# Designing a minibinder for a UbiC transcription regulator-associated domain

The target was the UbiC transcription regulator-associated domain-containing protein of Dactylosporangium sucinum.

Target sequence: MARPPITKSIELTSFSDDMRRRGLQPGSHLRTAESLPAGAAVGFALGLSPAQEVVHLERVRTADGVPMCVEHSYLSVPGLLDQPLDGSLYDLLRDRYHIRLVRAEQSIRATVLDQETAALLEVPPFSPALLVERTTYDQRDRPVERAISTYRGDRYAFEIEVVRPSTED

Starting minibinder: MKSLKEALSEKAAELYEKWREASLEDQPDYLAMIAVTIAARDAADEEPVTVLDAVARMLKDGYEIKARRDEGDEGTLSIHRS

Modelled complex:
Amino acid sequence: MARPPITKSIELTSFSDDMRRRGLQPGSHLRTAESLPAGAAVGFALGLSPAQEVVHLERVRTADGVPMCVEHSYLSVPGLLDQPLDGSLYDLLRDRYHIRLVRAEQSIRATVLDQETAALLEVPPFSPALLVERTTYDQRDRPVERAISTYRGDRYAFEIEVVRPSTED
Amino acid sequence: MKSLKEALSEKAAELYEKWREASLEDQPDYLAMIAVTIAARDAADEEPVTVLDAVARMLKDGYEIKARRDEGDEGTLSIHRS
């Protein structure tokens, strides 16, 4: 009465976990670092007038050279562009600006990639993707960062073993 | 012995606990994994489920997960379908 196992593999990896497990080098390619007006959406999220300038960072995060997500960060931190931005942003905020990020409000949904983002992620245009939007607050409950991260939708693998139990007869 | 849906539910719960413990920088990764796991569970029967199938389900169903975490380890997730 032995039945062959049916194996369905479900393995979920984060960018960080995957790099650590493989010994791969995490990477971030800073493509844009600029100051610009917040605009309506970022201004609303950060409690700023739309004319208030914010720092905009665009990064492509990679694992061993493979693009994984495109991140847009908008920060209400004057002078940030004068700093080296090649390390942990949050450590920089804590150590240099005395900003400790303690709370986040986040959402995730599926989307389709526009042509530019698809090219950065090296997937076809209109590929499915995961869109994470986040607003992060400091120790005084002030919004500091509005971030929009787009993850390629084909990066995760599922690995789970399912065995048909004999009692299902 | 677990069904695929039960296994995915347990994985989502495991990922939720990791999300609660994660640094703010790592939280988006865990949220993405939670969302894919839940979408895969909702799509699962005895057929194979790929990540792309799960993401396509999220797109089709208008799936959104909202999350809040405060210092002091209390966090909330809510799932919305529009």

All structures and binding effects described here came from computation, not measurement.

## The binder's strand and helices

Round 1 swapped A to G at position 67 in the binder's first strand, where the starting design's uncertain placement left contacts unknown. The interaction was predicted to benefit, and the variant became the baseline, the best design so far. G67 formed a backbone hydrogen bond with target Q106, so removing the methyl group may have helped the strands pair.

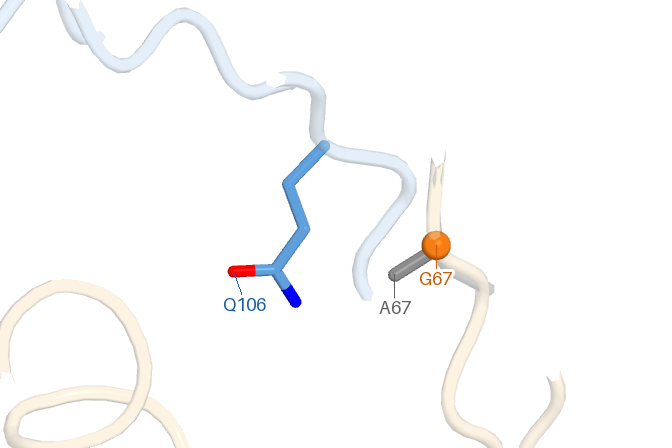
A to G at 67 beside target Q106, with old side chains gray, new ones orange and target residues blue. In every panel, a dashed line is a polar contact in that particular model; some don't hold up in repeat predictions, and the text doesn't count them.

Round 2 swapped P to D at position 28 in helix 2 and V to Y at position 51 in helix 3. The proline had rested against target V132, R134 and Y151, the valine against D154 and Y156. This binder was predicted to grip better, and both swaps stayed. D28 added a hydrogen bond to target Q106 and a salt bridge to R134, while Y51 reached A157 and F158. Either could explain the gain.

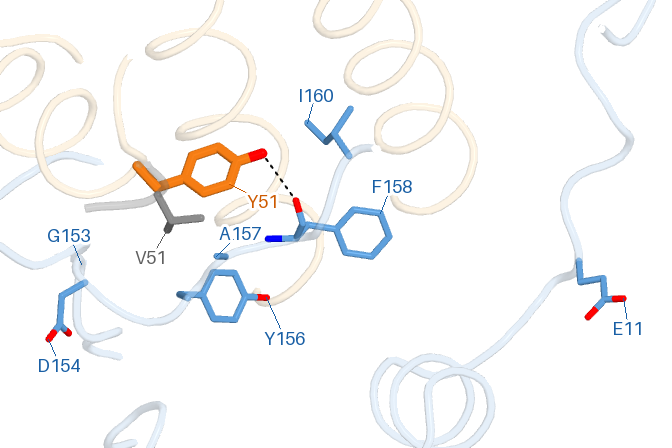
V to Y at 51 near target D154, Y156, A157 and F158.

Round 3 swapped D to K at position 26 in helix 2 and Y to Q at position 63 in the strand. The aspartate had no lasting partner; the tyrosine grazed target I108 through A110. Expected binding weakened sharply, and the baseline stood. The binder could no longer be placed reliably, a loss those sparse contacts did not explain.

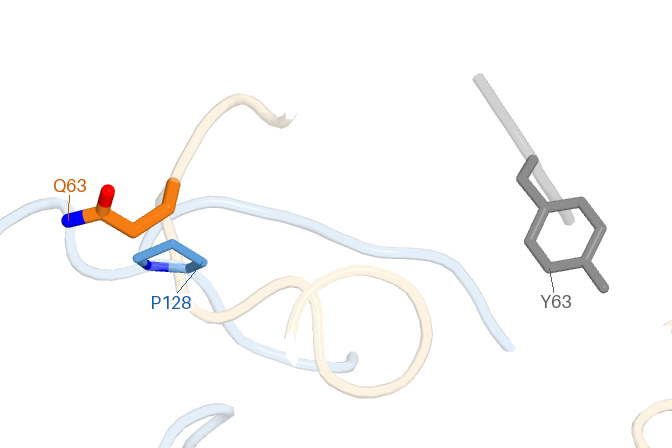
Y to Q at 63, overlaid on the baseline pose near target P128.

## Helix 1 and the rim

Round 4 swapped A to R at position 7 and K to R at position 11, both in helix 1, and D to E at strand position 70. The alanine had no regular contact, the lysine met target F158, and the aspartate met R103. The predicted outcome was an improvement, and all three were kept. R7 brushed target V163, R11 formed a salt bridge with E159 despite lying near positive R22, and E70 stayed against R103. Binder D26 and Y30 also engaged target F15, so the cause was unclear.

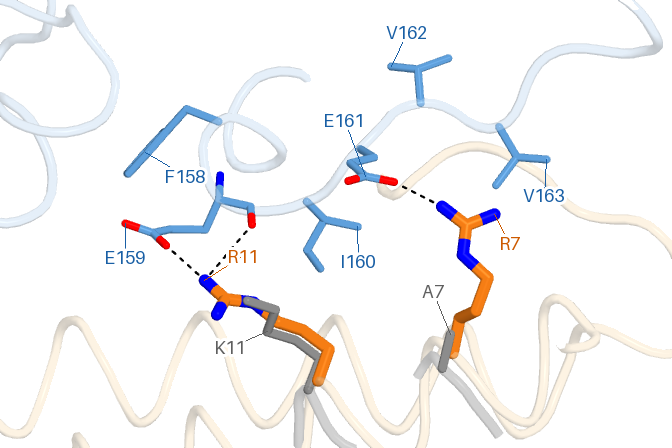
K to R at 11 and A to R at 7 near target E159 and V163.

Round 5 swapped L to R at position 4, which had skimmed target V163, and Q to L at position 27, which had lain against Q106 and R134. The modelled interaction suffered badly, and both were dropped. No dependable pose remained; leucine may have been a poor match for those polar neighbors.

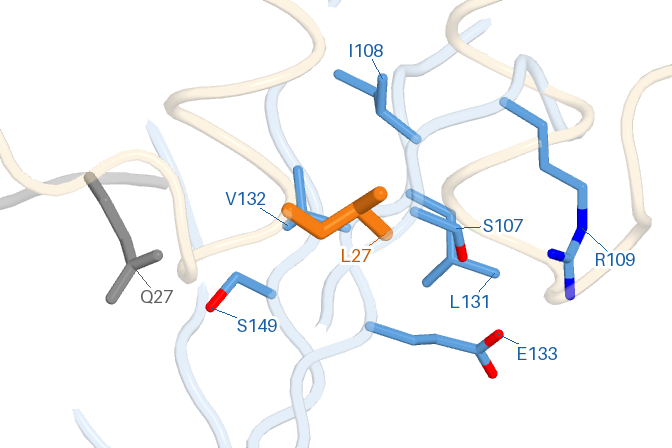
Q to L at 27, overlaid on the baseline pose near target S107, I108 and V132.

Round 6 swapped L to M at position 4, R to G at position 11 and Y to H at position 30. The leucine had skimmed target V163, the arginine had paired with E159, and the tyrosine had touched F15 and hydrogen-bonded to D18. The predicted grip was worse, so the baseline remained. M4 reached target I160 and V162, but G11 only grazed L12 and H30 met only S14. The lost polar links plausibly outweighed the new contacts.

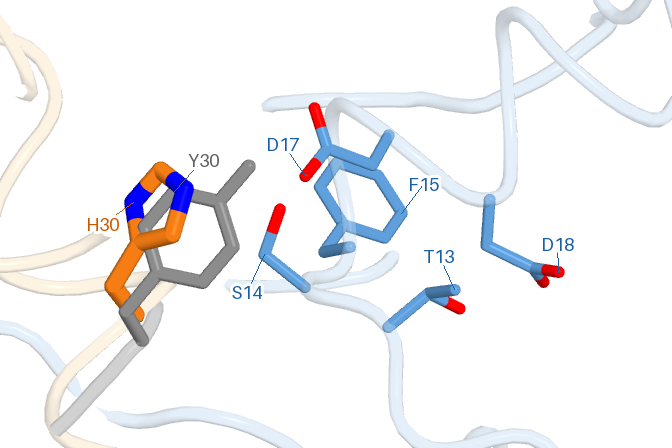
Y to H at 30 near target S14, F15 and D18.

Round 7 swapped L to E at position 52 and Y to T at position 63. The leucine had touched target P128 and D154 and bonded through its backbone to G153; the tyrosine had grazed I108 through A110. Binding was expected to strengthen, and this became the baseline. Both new residues kept the old contacts, leaving the gain unexplained.

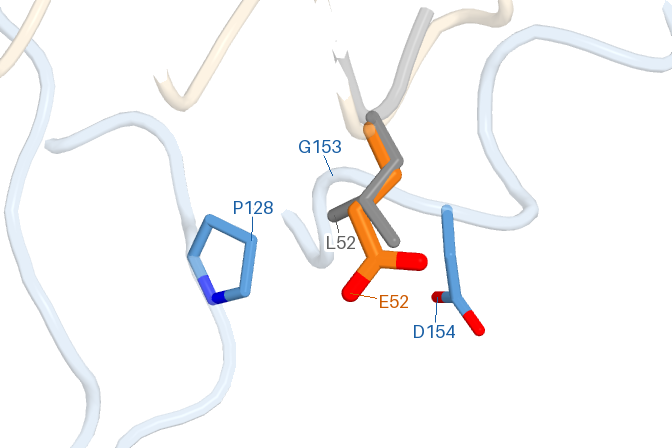
L to E at 52 near target P128, G153 and D154.

## Helix 2 and the paired strand

Round 8 swapped L to P at position 24, L to A at position 31 and E to R at position 70. The first leucine had nestled against target Y90 and L101 through R103, the second against Q106 and I108, and the glutamate against R103. The computed result was a steep decline, and none was kept. The binding mode became uncertain. Proline could have distorted the helix, alanine left a cavity, or arginine repelled target R103.

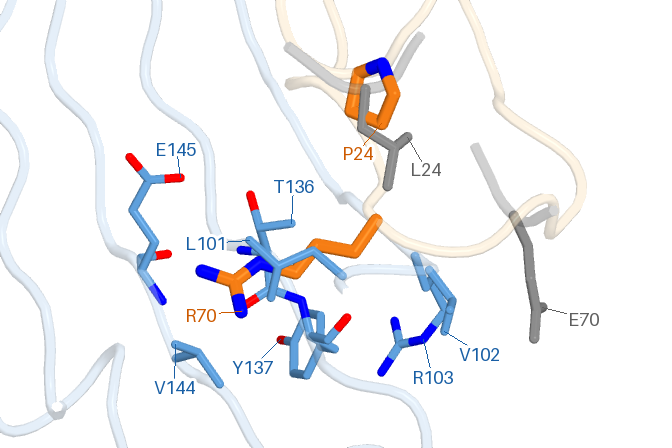
L to P at 24 and E to R at 70, overlaid on the baseline pose near target L101, V102 and R103.

Round 9 swapped L to S at position 31, beside target Q106 and I108, and Y to F at position 51, then against A157 and I160. The predicted interaction suffered greatly, and the baseline held. Placement was again unreliable. Both variants that shrank L31 had lost their pose, suggesting a need for nonpolar bulk, although neither isolated that swap.

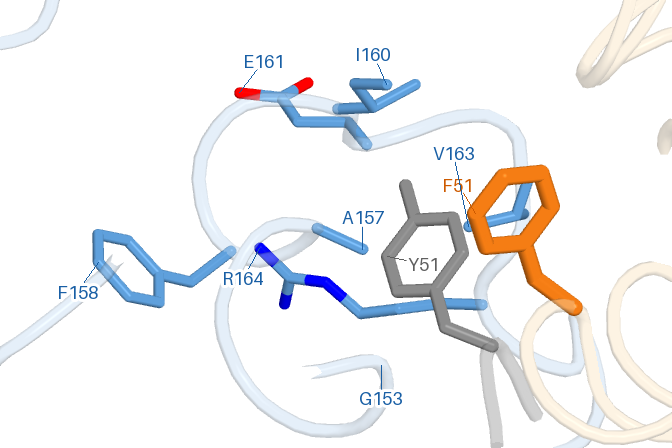
Y to F at 51, overlaid on the baseline pose near target A157, F158 and I160.

Round 10 swapped E to R at position 25 and E to D at loop position 71. E25 had hydrogen-bonded to target S88 and the Y90 backbone; E71 had a salt bridge with R100 and a backbone bond to V102. The modelled grip was far worse, and both were discarded. No clear pose emerged. Arginine could not replace a hydrogen-bond acceptor, and aspartate may have been too short to reach target R100.

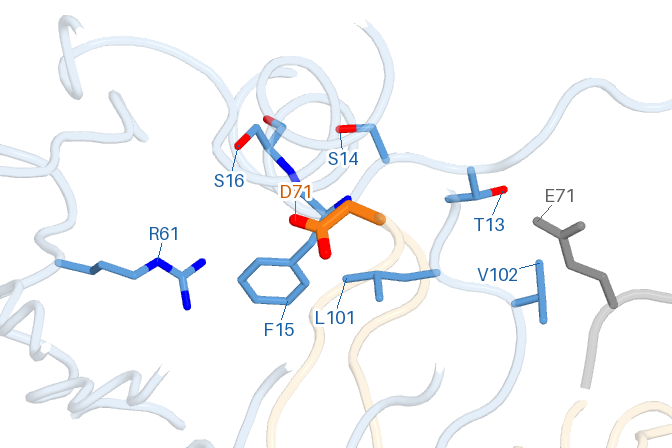
E to D at 71, overlaid on the baseline pose near target L101 and V102.

Round 11 swapped Q to F at position 27, I to A at position 65 and E to R at position 70. The glutamine had met target Q106 and R134, the isoleucine had touched and backbone-paired with I108, and the glutamate had met R103. Expected binding weakened drastically, so the baseline stayed. The model found no convincing arrangement. A nonpolar residue at 27 and arginine at 70 were repeat suspects, and alanine may have left target I108 poorly covered.

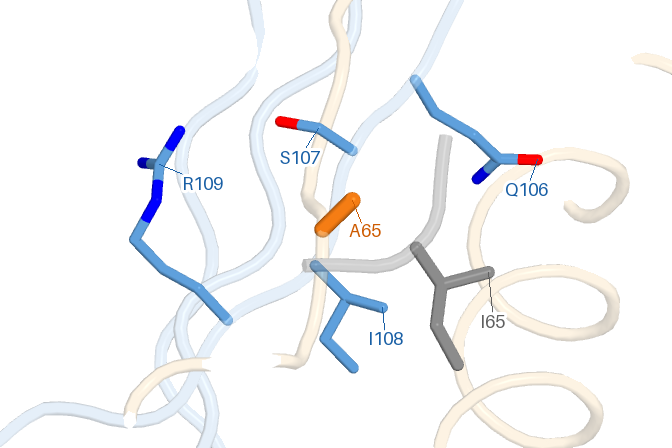
I to A at 65, overlaid on the baseline pose near target Q106 through R109.

Round 12 swapped L to R at position 8, which had no stable target contact, and R to G at position 69, whose backbone bonded to target A104. The prediction was a large decline, and neither was retained. The pose became doubtful, perhaps because glycine loosened the strand or arginine disturbed the binder's fold.

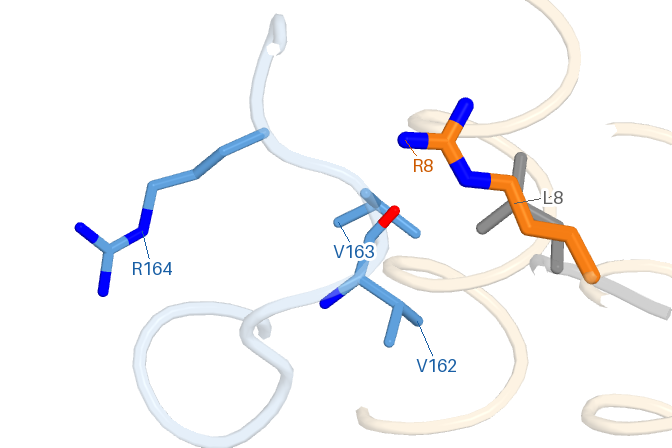
L to R at 8, overlaid on the baseline pose near target V162 through R164.

## The flanks and the sheet face

Round 13 swapped R to K at position 11, which now lay near target R22 without a salt bridge. The predicted interaction was essentially unaffected, and arginine stayed. K11 paired with target E159 but remained near R22. The two basic residues seemed interchangeable, hinting that round 4's gain arose elsewhere.

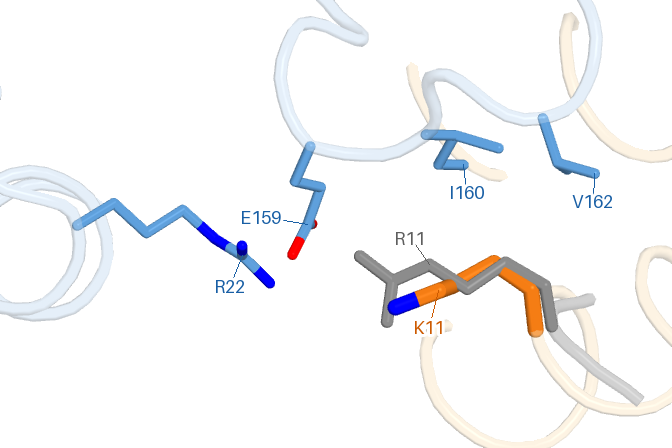
R to K at 11 near target R22 and E159.

Round 14 swapped E to T at position 21, which had brushed target I10, L12 and T13, and A to Y at position 32, which had faced Y151 and Y156. The computed grip was much worse, and both were rejected. The binder had no trustworthy placement, possibly because tyrosine overfilled the space beside those aromatic rings.

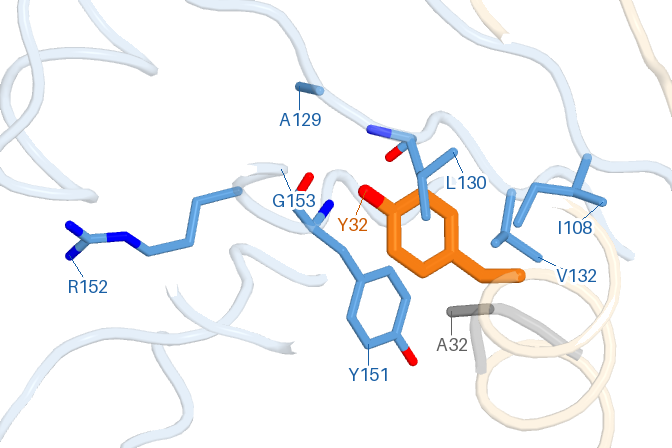
A to Y at 32, overlaid on the baseline pose near target I108, V132 and Y151.

Round 15 swapped E to Q at position 21, lightly touching that same target stretch, and R to Y at position 69, backbone-bonded to A104. Expected binding was about unchanged, and the baseline was retained. Q21 had no consistent contact, while Y69 preserved the bond. Position 69 apparently contributed through its backbone, which tyrosine may have supported better than glycine.

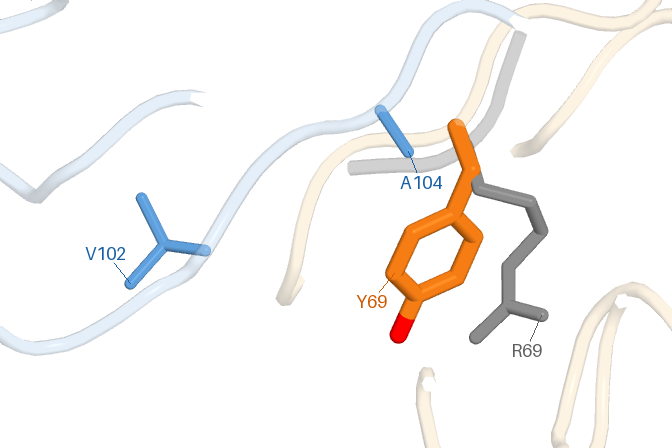
R to Y at 69 near target V102 and A104.

Round 16 swapped V to A at loop position 49, which had grazed target V163 and R164, and E to A at position 64, which had lain against S107 and R109. The modelled outcome was a severe decline, so both were dropped. The pose shifted, A49 lost contact, and A64 only skimmed target I108 and R109. Removing an acid beside that arginine may have contributed.

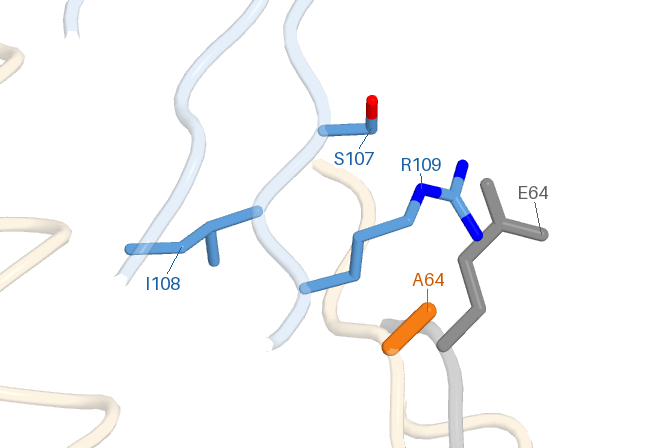
E to A at 64 near target S107, I108 and R109.

Round 17 swapped K to T at position 18, salt-bridged to target D18, and A to V at position 32, against Y151 and Y156. The interaction was predicted to benefit, and both were kept. T18 gave up the bridge, while V32 kept both tyrosine contacts and added target I108. Valine plausibly filled a space too small for tyrosine, though its effect was not isolated.

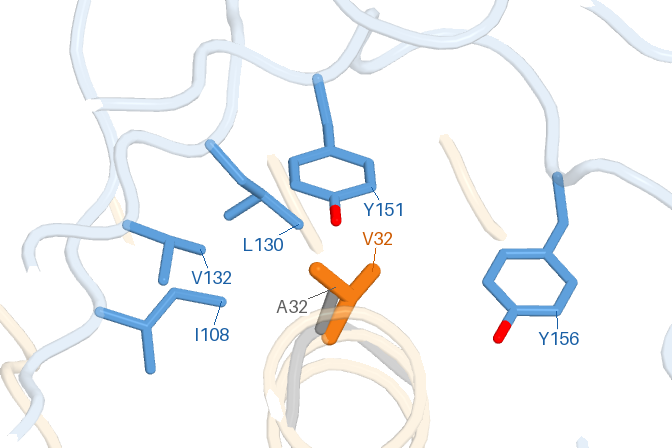
A to V at 32 near target I108, Y151 and Y156.

## What the target wants

The round 17 design was the best overall, with a confidently modelled interface and far better predicted binding than the start. It carried the swaps from rounds 1, 2, 4, 7 and 17.

Final minibinder: MKSLKERLSERAAELYETWREASLEDQDDYLVMIAVTIAARDAADEEPVTYEDAVARMLKDGTEIKGRREEGDEGTLSIHRS

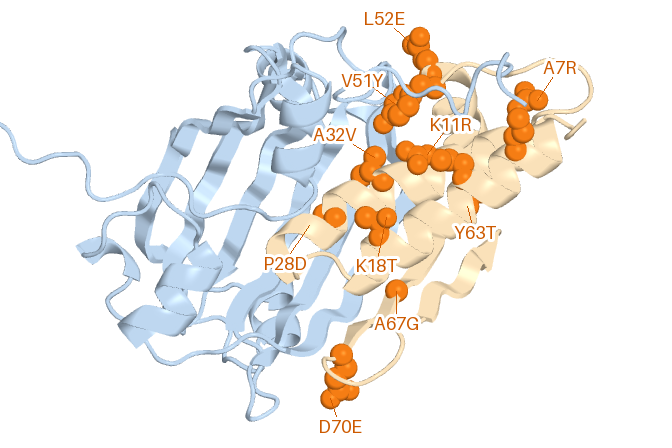
The final complex, with the target pale blue, the binder pale orange and side chains changed from the start as orange spheres.

The predictions favored a binder strand pairing with target V102, A104, Q106 and I108 through the backbones of E71, R69, G67 and I65, with glycine preferred over alanine at 67. Helix 2 supplied much of the side-chain interface: leucines at 24 and 31, a modest nonpolar residue at 32, polar Q27, and Y30 against target F15 and D18. On helix 3, Y51 covered target G153 through Y156.

The favored designs also placed acids near target arginines: D28 by R134, D29 by R61, E64 by R109, E70 by R103 and E71 by R100. Binder E25 accepted hydrogen bonds around target S88 through Y90. The predictions argued against shrinking L31, I65 or E64, putting a large ring at 32 or a nonpolar residue at 27, and reversing the charge at 25 or 70, although each warning came from swaps made in combination.